Designing an antibody Fv against a Clavibacter septum formation-related protein

The target is the septum formation-related domain-containing protein of Clavibacter michiganensis: MQGPAAAGVQAWDALLGGECIEPYATPWEEEFTVVDCGSEHHAQMVARVALPQTGDEFPGEDAVRDSADELCIADTVIDYAAARAYDDVQYQAAYPISQDEWMAGDRDVYCFVSRAGGGTFTGTIGVPQPPVVP

The starting Fv is: VH: EVQLQQSGAELVRPGALVKLSCKASGFNVRVNLIHWVKQRPEQGLEWIGWINAFIGETIYDPRFRGKASITADTSSNTAYLQLSSLTSEDAAVYYCATKYPPGKTPDFYWGQGTTLTVSA VL: DIQMTQSPSSLFASLGGKVTITCKASQDISNNLAWFQHKPGKGPRLLIHYADRLRPGIPSRFSGSGSGRDYSFSISNLEPEDIATYYCLQMYSGYTFGGGTKLEIK

Folding the sequences together gives this model.
């Protein structure tokens, strides 16, 4: 599936990469409202990226977080020239945090950018992402 | 766990330069902002600025431009606050802080503070 | 720059009582406001974020409210460990602390 997902209310796991989010509070919400990126928005879900760990045993939250950080800050995910137009851009992510989630097949990181001061973006911060493979 | 460990108390002369450190554990300074805050009893808490190593930006409150320089060493997971041309007005407790984790229940983690004394 | 006006600067209160502290921003900050407790020799402690969201582990006798430019913070059933200085912090554009409120309990 090629992102961004359609405008409107979307489940967290329907996000594909590129979605602009308004309102936004945390990457851990069950639903997000996707809006046009030309409108002011508090966040963008810039990428949905598969974790590198395999197997049935949950790798541990620290290992997954470290992988998420590396994956989400890559030049293939973040357009740093666009991000530097806003001095307080920060990264946040959602990812599996338990054996139950891991066993249910949750293997993706959802990479978000927002502003630490609480301001908005206009336009996109993320690099266009490849299709998500189920 | 998230911790910020600051360098020890400093006693310095007027006109000197000092560099304070803030070592983070439990999170990565490469992707999280580190704030510096000045505290004097009569003046309360003053935000100095932050380093945003994620995008390579450092921002200062106008009152601290030319006084403060904030840097980070991501390999040691440590942020620094450098204060130049010290005067008695710079004598204070200095804190580093971070907002972590991003999520449903964010928190602010603070270092223990570093006392700076400027003596004649 | 966003200015934060915190009132009062000091309070005296009785054990078991209630106090209320206010912060007024120079512009709408859309609930991007936190309340901190600061005791000597320790770093500030986050009590409330996003104006009215109590941090897990903080007693329910602490509360926050408000919107736009006007925000309030209350402590009910005051206890001796509540002796501290309290600060609001706006996080909408840059960061600005209120002037602080010193709470003393008789």
């Amino acid at each position: 599936m090629q992102g961004p997902a359609a405008a409107g209310v979307q489940a967290w796991d329907a996000l594909l990469g590129g979605e602009c989010i308004e309102p936004y509070a945390t990457p851990w919400e069950e639903e997000f409202t996707v809006v046009d990126c030309g409108s002011e928005h508090h966040a963008q879900m810039v990428a949905r990226v598969a974790l590198p760990q395999t197997g049935d045993e949950f790798p541990g939250e620290d290992a997954v977080r470290d992988s998420a950080d590396e994956l989400c800050i890559a030049d293939t995910v973040i357009d740093y020239a666009a991000a530097r137009a806003y001095d307080d851009v920060q990264y946040q992510a959602a990812y599996p945090i338990s054996q139950d989630e891991w066993m249910a097949g949750d293997r993706d990181v959802y990479c978000f950018v927002s502003r630490a001061g609480g301001g908005t973006f206009t336009g996109t911060i993320g690099v266009p992402q490849p299709p998500v493979v189920p | 766990e998230v911790q910020l460990q600051q360098s020890g108390a400093e006693l310095v002369r007027p006109g000197a330069l000092v560099k304070l450190s803030c070592k983070a554990s439990g999170f990565n300074v490469r992707v999280n902002l580190i704030h510096w805050v000045k505290q004097r009893p009569e003046q309360g808490l003053e935000w100095i600025g932050w380093i945003n190593a994620f995008i390579g930006e450092t921002i200062y409150d106008p009152r601290f431009r030319g006084k403060a320089s904030i840097t980070a060493d991501t390999s040691s997971n440590t942020a620094y606050l450098q204060l130049s041309s010290l005067t008695s007005e710079d004598a204070a407790v200095y804190y580093c802080a971070t907002k972590y984790p991003p999520g449903k229940t964010p928190d602010f983690y603070w270092g223990q503070g570093t006392t700076l004394t400027v003596s004649a | 720059d966003i200015q934060m006006t915190q009132s009062p600067s000091s309070l005296f209160a009785s054990l078991g009582g209630k106090v209320t502290i206010t912060c007024k921003a120079s512009q709408d900050i859309s609930n991007n406001l936190a309340w901190f407790q600061h005791k000597p020799g320790k770093g500030p402690r986050l009590l409330i974020h996003y104006a009215d969201r109590l941090r897990p582990g903080i007693p329910s006798r602490f509360s926050g409210s408000g919107s736009g430019r006007d925000y309030s913070f209350s402590i009910s059933n005051l206890e001796p460990e509540d002796i501290a200085t309290y600060y609001c912090l706006q996080m909408y554009s840059g960061y600005t602390f209120g002037g602080g409120t010193k709470l003393e309990i008789k």

Binder residues carry HC (heavy chain) or LC (light chain), unprefixed residues belong to the target, and numbering runs sequentially along each chain. All structures and binding outcomes here come from computation, not measurement.

The site spans helical residues between D66 and R84, the strand V89 to Q92, and loops around A25, D87 and G117. Each mutant is compared with the parent sequence, the best design so far, and only an improvement is carried forward.

1. HC F54, in CDR-H2, rests against I73, I78, Y80, V89, Q90 and Y91. Is there any binding benefit from HC F54Y? Prediction: None, it is a large liability. No reliable bound structure emerges. The mostly nonpolar pocket probably cannot accommodate an added hydroxyl.

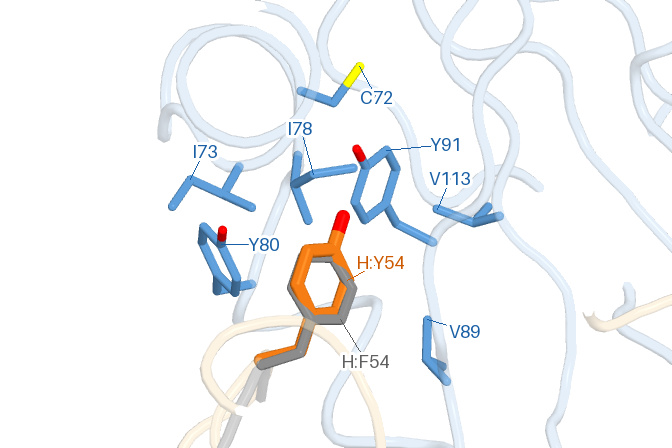
HC F54Y among I73, I78, Y80, V89 and Y91, with the old side chain gray, the new one orange and target residues blue. Dashes in these pictures mark polar contacts in a single prediction; the description keeps to bonds found in a majority of the models.

2. HC I55 contacts Y80, R84 and D87, and its backbone hydrogen-bonds to R84. HC G103 grazes Q92, and LC M91 grazes A116 to G118. In what direction, if any, would HC I55K, HC G103T and LC M91D move binding? Prediction: Sharply downward. The binder cannot be placed with confidence. New charges at the interface may be costly, but no replacement is isolated.

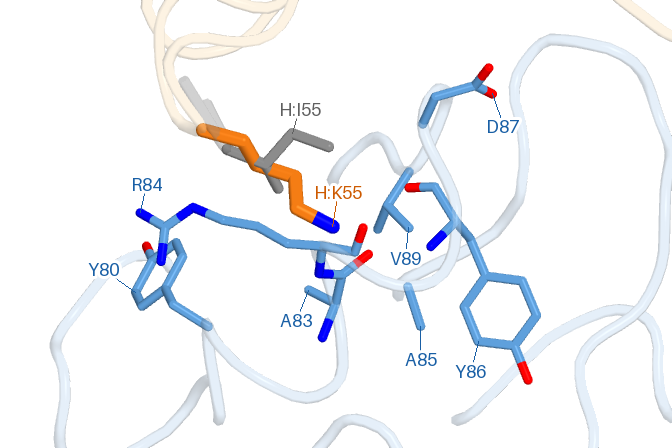
HC I55K near Y80, R84 and D87, with the mutant laid onto the parent's pose.

3. In CDR-H1, HC G26 has no lasting contact, while HC R30 leans on I73. Do HC G26R and HC R30V reduce affinity? Prediction: Yes, affinity seems to decrease. HC R26 only brushes D62 and R65, and HC V30 loses I73, perhaps because valine is too short.

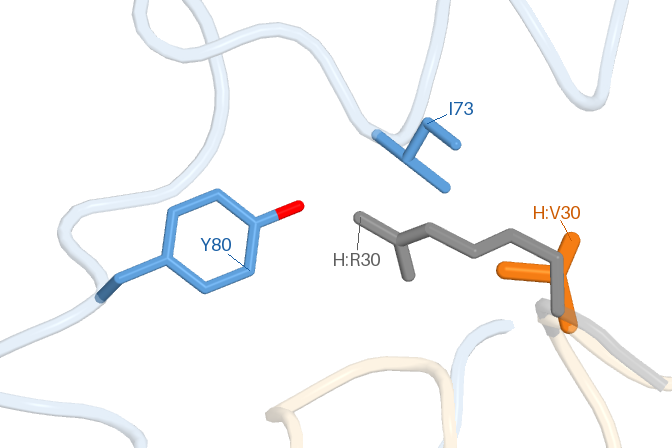
HC R30V beside I73 and Y80.

4. HC F54 fills the pocket by I73 and Y91, and HC P102, in CDR-H3, lies against Q92. Any binding benefit from HC F54Y with HC P102I? Prediction: None, the pair is a major liability. The binding mode is unresolved. The tyrosine does comparable harm alone, so little can be learned about the isoleucine.

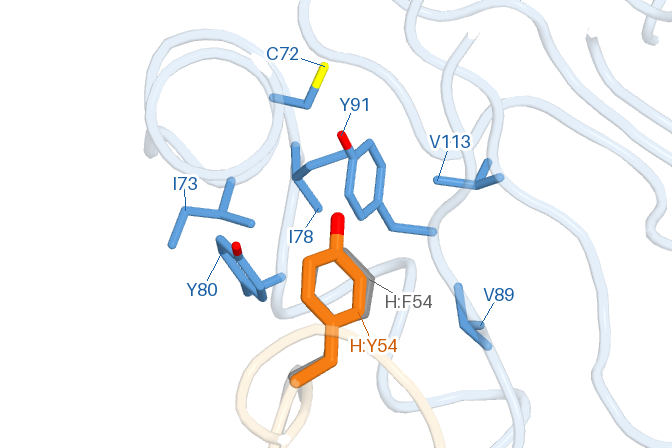
HC F54Y with I73, Y80, V89 and Y91.

5. HC I55 sits against Y80, R84 and D87. Which way, if at all, would HC I55V move binding? Prediction: Far downward. No dependable pose remains. Valine is just one carbon smaller, which suggests that nonpolar reach toward Y80 and R84 matters.

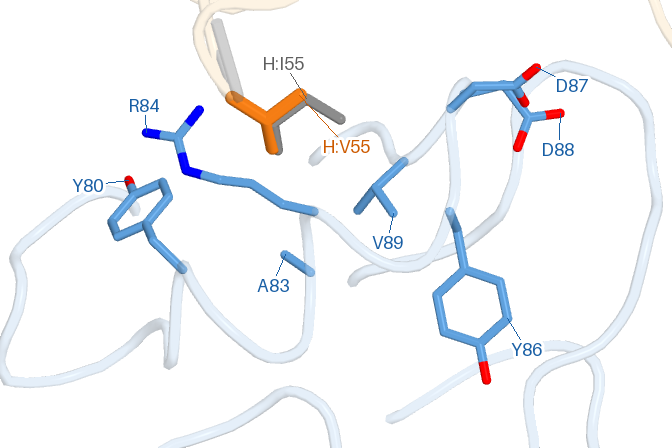
HC I55V near Y80, R84 and D87.

6. HC G26 makes no steady contact, HC F54 occupies its pocket, and HC G103 skims Q92. Do HC G26L, HC F54H and HC G103A reduce affinity? Prediction: Yes, it seems to fall greatly. The complex is too uncertain to yield contacts. Polar histidine in the nonpolar pocket is the likeliest cause, though the other replacements may contribute.

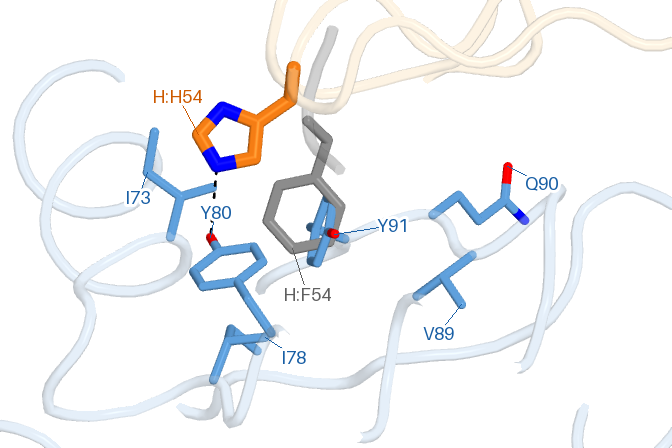
HC F54H among I73, I78, Y80 and Y91.

7. HC N28, in CDR-H1, just reaches D69, and HC K99, in CDR-H3, has no stable target partner. Any binding benefit from HC N28R with HC K99L? Prediction: Yes, a predicted benefit, and this mutant becomes the parent sequence. HC R28 forms salt bridges with D66 and D69, and HC L99 settles on A116. The pose shifts, adding contacts from HC L33 to D88 and LC M91 to G117, plus a salt bridge from HC E57 to R84. Charge pairing, nonpolar packing or both could be responsible.

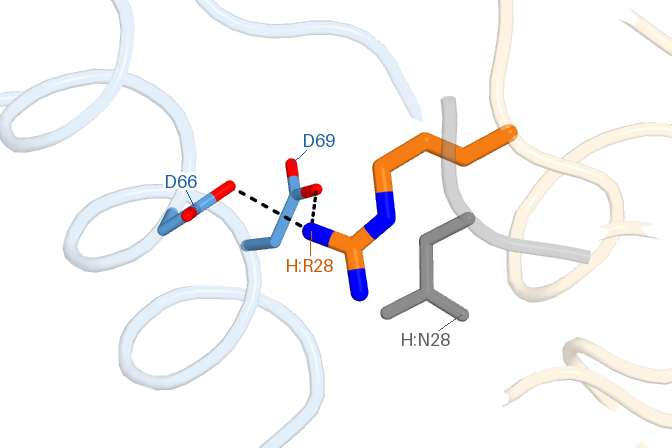
HC N28R with D66 and D69.

8. HC L33, in CDR-H1, contacts D88 and Q90, HC L99 contacts A116, and HC T105 has no steady partner. In what direction, if any, would HC L33Y, HC L99V and HC T105G move binding? Prediction: Steeply downward. HC Y33 hydrogen-bonds to the backbone of D88 and V89, and HC G105 grazes W28. However, the pose shifts, HC V99 loses A116, and HC N52 loses a hydrogen bond to the D87 backbone. The bulky ring may make its contacts at the expense of others.

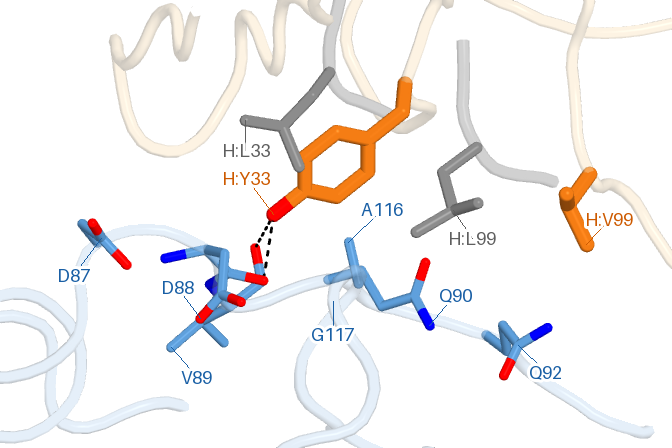
HC L33Y and HC L99V near D88, V89, Q90 and A116.

9. HC L33 lies against D88 and Q90. Does HC L33R reduce affinity? Prediction: Yes, it seems to drop severely. No trustworthy pose is found. Although D88 offers an opposite charge, this position may lack room for anything much larger than leucine.

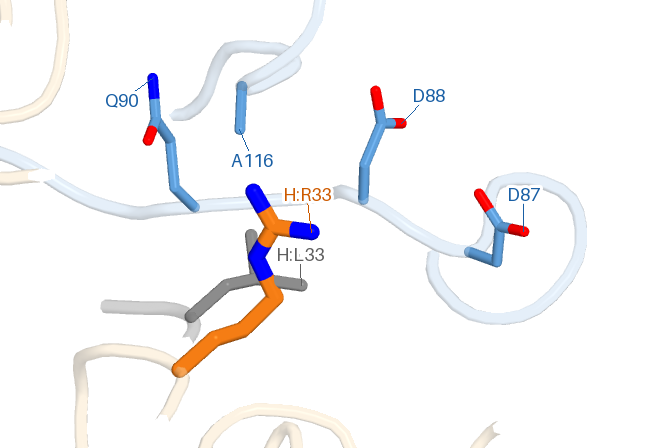
HC L33R near D87, D88, Q90 and A116.

10. HC R28 pairs with D66 and D69, and HC P101 lightly touches Q92. Any binding benefit from HC R28N with HC P101Q? Prediction: No benefit, no harm, so the parent sequence stays. HC N28 only grazes D69, and HC Q101 brushes A25, T26 and Q92. The salt bridges of HC R28 and HC E57 go, while HC V31 gains I73 and HC W50 gains D88. Either the new packing compensates or those bridges contribute little.

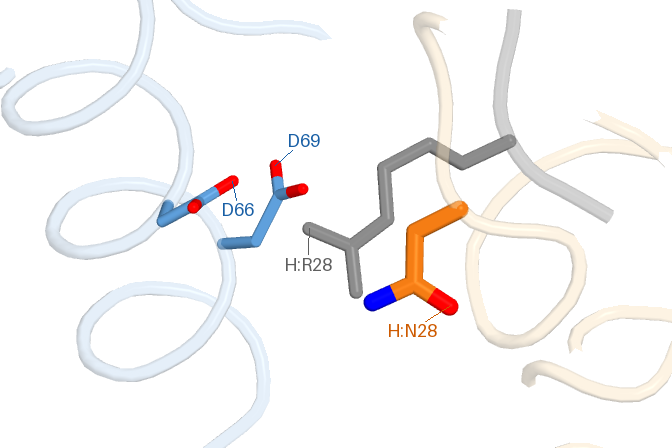
HC R28N with D66 and D69.

11. HC I55 contacts Y80 and R84, HC I59 skims D87, and LC M91, in CDR-L3, rests on G117. Which way, if at all, would HC I55Y, HC I59H and LC M91Y move binding? Prediction: Far downward. The binder has no reliable placement. The rings may crowd the interface, though their effects cannot be separated.

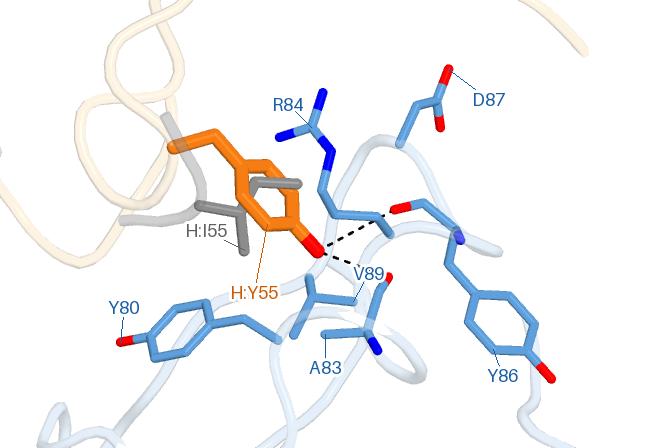
HC I55Y near Y80, A83 and R84.

12. HC R28 bridges to D66 and D69, while HC P106 grazes A116 and LC G94 grazes D87. Do HC R28H, HC P106V and LC G94R reduce affinity? Prediction: No, affinity seems steady, and the parent sequence is kept. HC H28 hydrogen-bonds to D69, HC V106 brushes A25, and LC R94 finds no lasting partner. Gains elsewhere, including a hydrogen bond from LC Y50 to H42, may offset losses at Y80 and R84. Again, HC R28 appears replaceable.

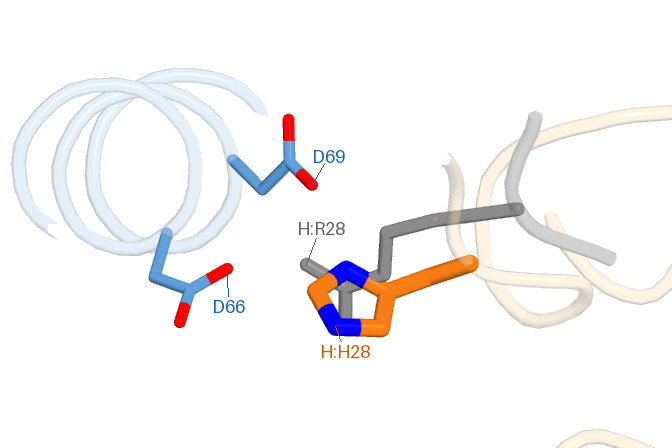
HC R28H with D66 and D69.

13. HC I55 contacts Y80 and R84. HC K104, in CDR-H3, forms a salt bridge with E22 and leans on H42, and LC Y50, in CDR-L2, skims G118. Any binding benefit from HC I55M, HC K104A and LC Y50F? Prediction: Yes, a benefit is expected, and all three enter the parent sequence. HC M55 keeps the old contacts and adds A83, HC A104 brushes Y24 and A25, and LC F50 has no steady contact. The LC G94 backbone gains a hydrogen bond to D87 as HC N52 loses its own. Flexible methionine may fit the helix better, but it cannot be credited alone.

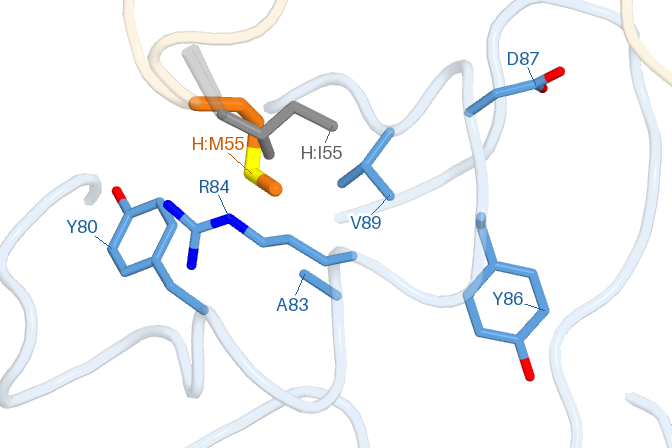
HC I55M near Y80, A83 and R84.

14. LC N32, in CDR-L1, makes only glancing contact with G117 and G119. In what direction, if any, would LC N32Q move binding? Prediction: Upward, and the replacement is carried forward. LC Q32 hydrogen-bonds to the G117 backbone and lies against G117 and G118. LC F50 now meets G118 and HC R28 packs against D66, though some packing at D88 and R84 is lost. The extra methylene probably brings the amide within reach of backbone that the glycines leave exposed.

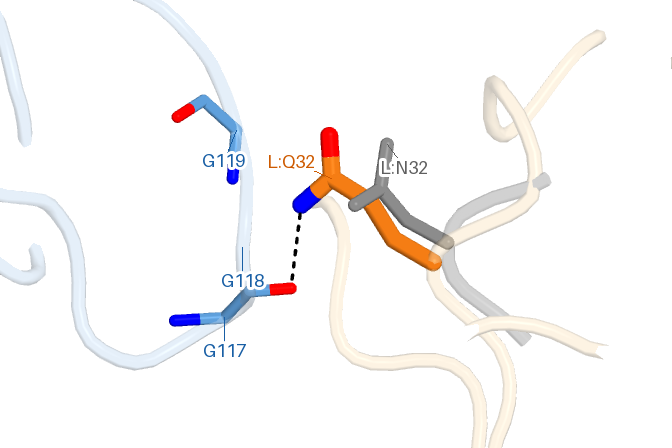
LC N32Q beside G117, G118 and G119.

15. HC F54 contacts I73, Y80 and V89 to Y91, and HC I59 contacts D87. HC A104 now rests on A25, with a hydrogen bond between their backbones. Do HC F54S, HC I59L and HC A104G reduce affinity? Prediction: Yes, it seems to decrease greatly. No credible complex results. Small, polar serine probably leaves the pocket empty, and the other replacements may add to the loss.

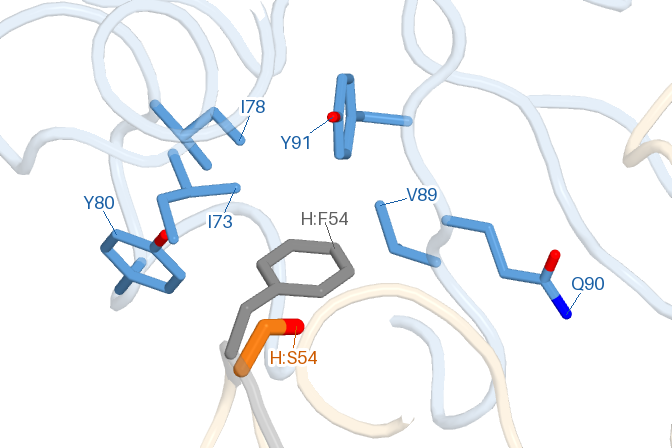
HC F54S among I73, Y80, V89 and Y91.

16. HC R30 lies against I73 and forms a salt bridge with E70, HC G56 grazes R84, and HC P102 contacts Q90 and Q92. Any binding benefit from HC R30H, HC G56E and HC P102S? Prediction: None, the set is a liability. HC H30 only skims I73, HC E56 only skims R84, and HC S102 leaves the strand. HC R28 also loses its bridges to D66 and E70. A looser hold on both helix and strand is the likely cause.

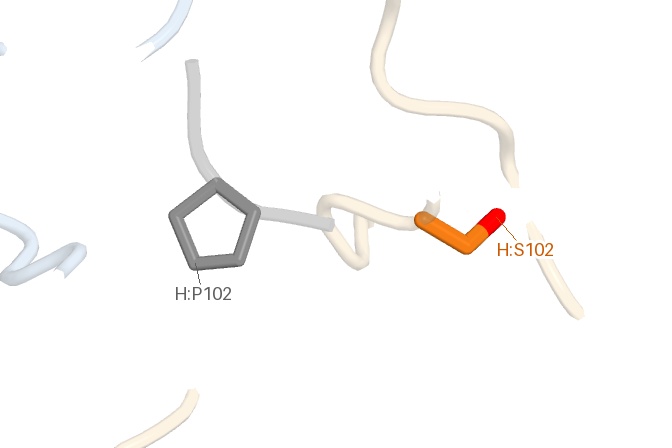
HC P102S, with the parent laid onto the new pose and no target residue close enough to draw.

17. HC A104 and LC Q32 hydrogen-bond to the backbone of A25 and G117, respectively. Which way, if at all, would HC A104V with LC Q32S move binding? Prediction: Sharply downward. HC V104 still meets A25 and LC S32 brushes G117 and G118, but neither keeps its hydrogen bond. Serine is probably too short, and branched valine may disturb the backbone pairing.

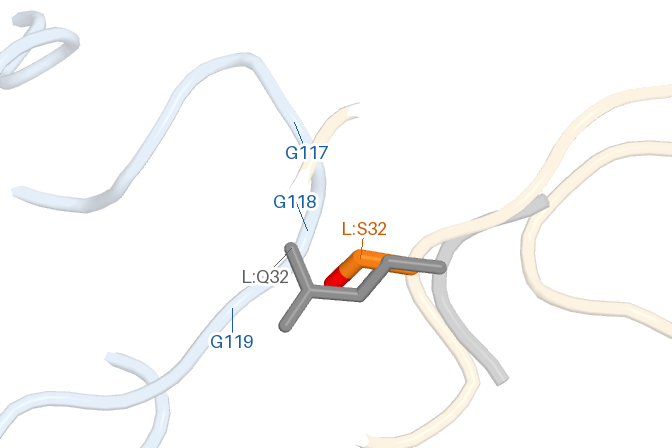
LC Q32S beside G117, G118 and G119.

The best design is mutant 14, predicted to bind far better than the start. It carries HC N28R, HC I55M, HC K99L, HC K104A, LC N32Q and LC Y50F: VH: EVQLQQSGAELVRPGALVKLSCKASGFRVRVNLIHWVKQRPEQGLEWIGWINAFMGETIYDPRFRGKASITADTSSNTAYLQLSSLTSEDAAVYYCATLYPPGATPDFYWGQGTTLTVSA VL: DIQMTQSPSSLFASLGGKVTITCKASQDISNQLAWFQHKPGKGPRLLIHFADRLRPGIPSRFSGSGSGRDYSFSISNLEPEDIATYYCLQMYSGYTFGGGTKLEIK

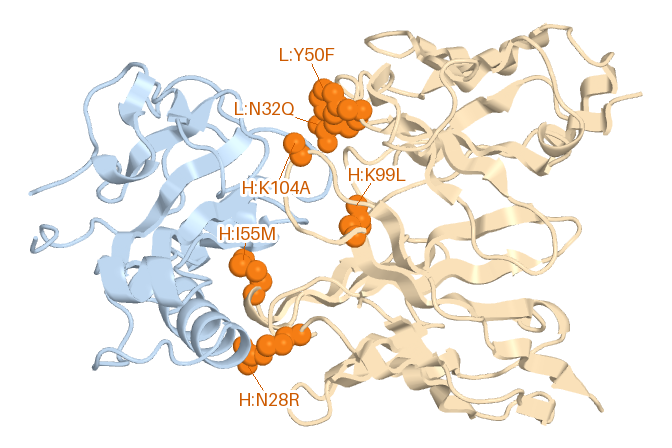
The final complex, with the target pale blue, the binder pale orange and side chains that differ from the start as orange spheres.

The predictions favor a nonpolar center in CDR-H2: phenylalanine at HC 54 for the pocket lined by I73, Y80, V89 and Y91, and methionine, or else isoleucine, at HC 55 against Y80 and R84. Around it, HC W50 and HC N52 hydrogen-bond to target backbone, and HC P102 covers Q90 and Q92. Glutamine at LC 32, reaching the G117 backbone, is the only gain shown in isolation. With less certainty, the predictions favor leucine at HC 99, alanine at HC 104 and arginines at HC 28 and HC 30 facing the acidic helix, although HC 28 tolerates alternatives. They argue against polar groups at HC 54, shorter, charged or aromatic side chains at HC 55, larger ones at HC 33 and shorter ones at LC 32.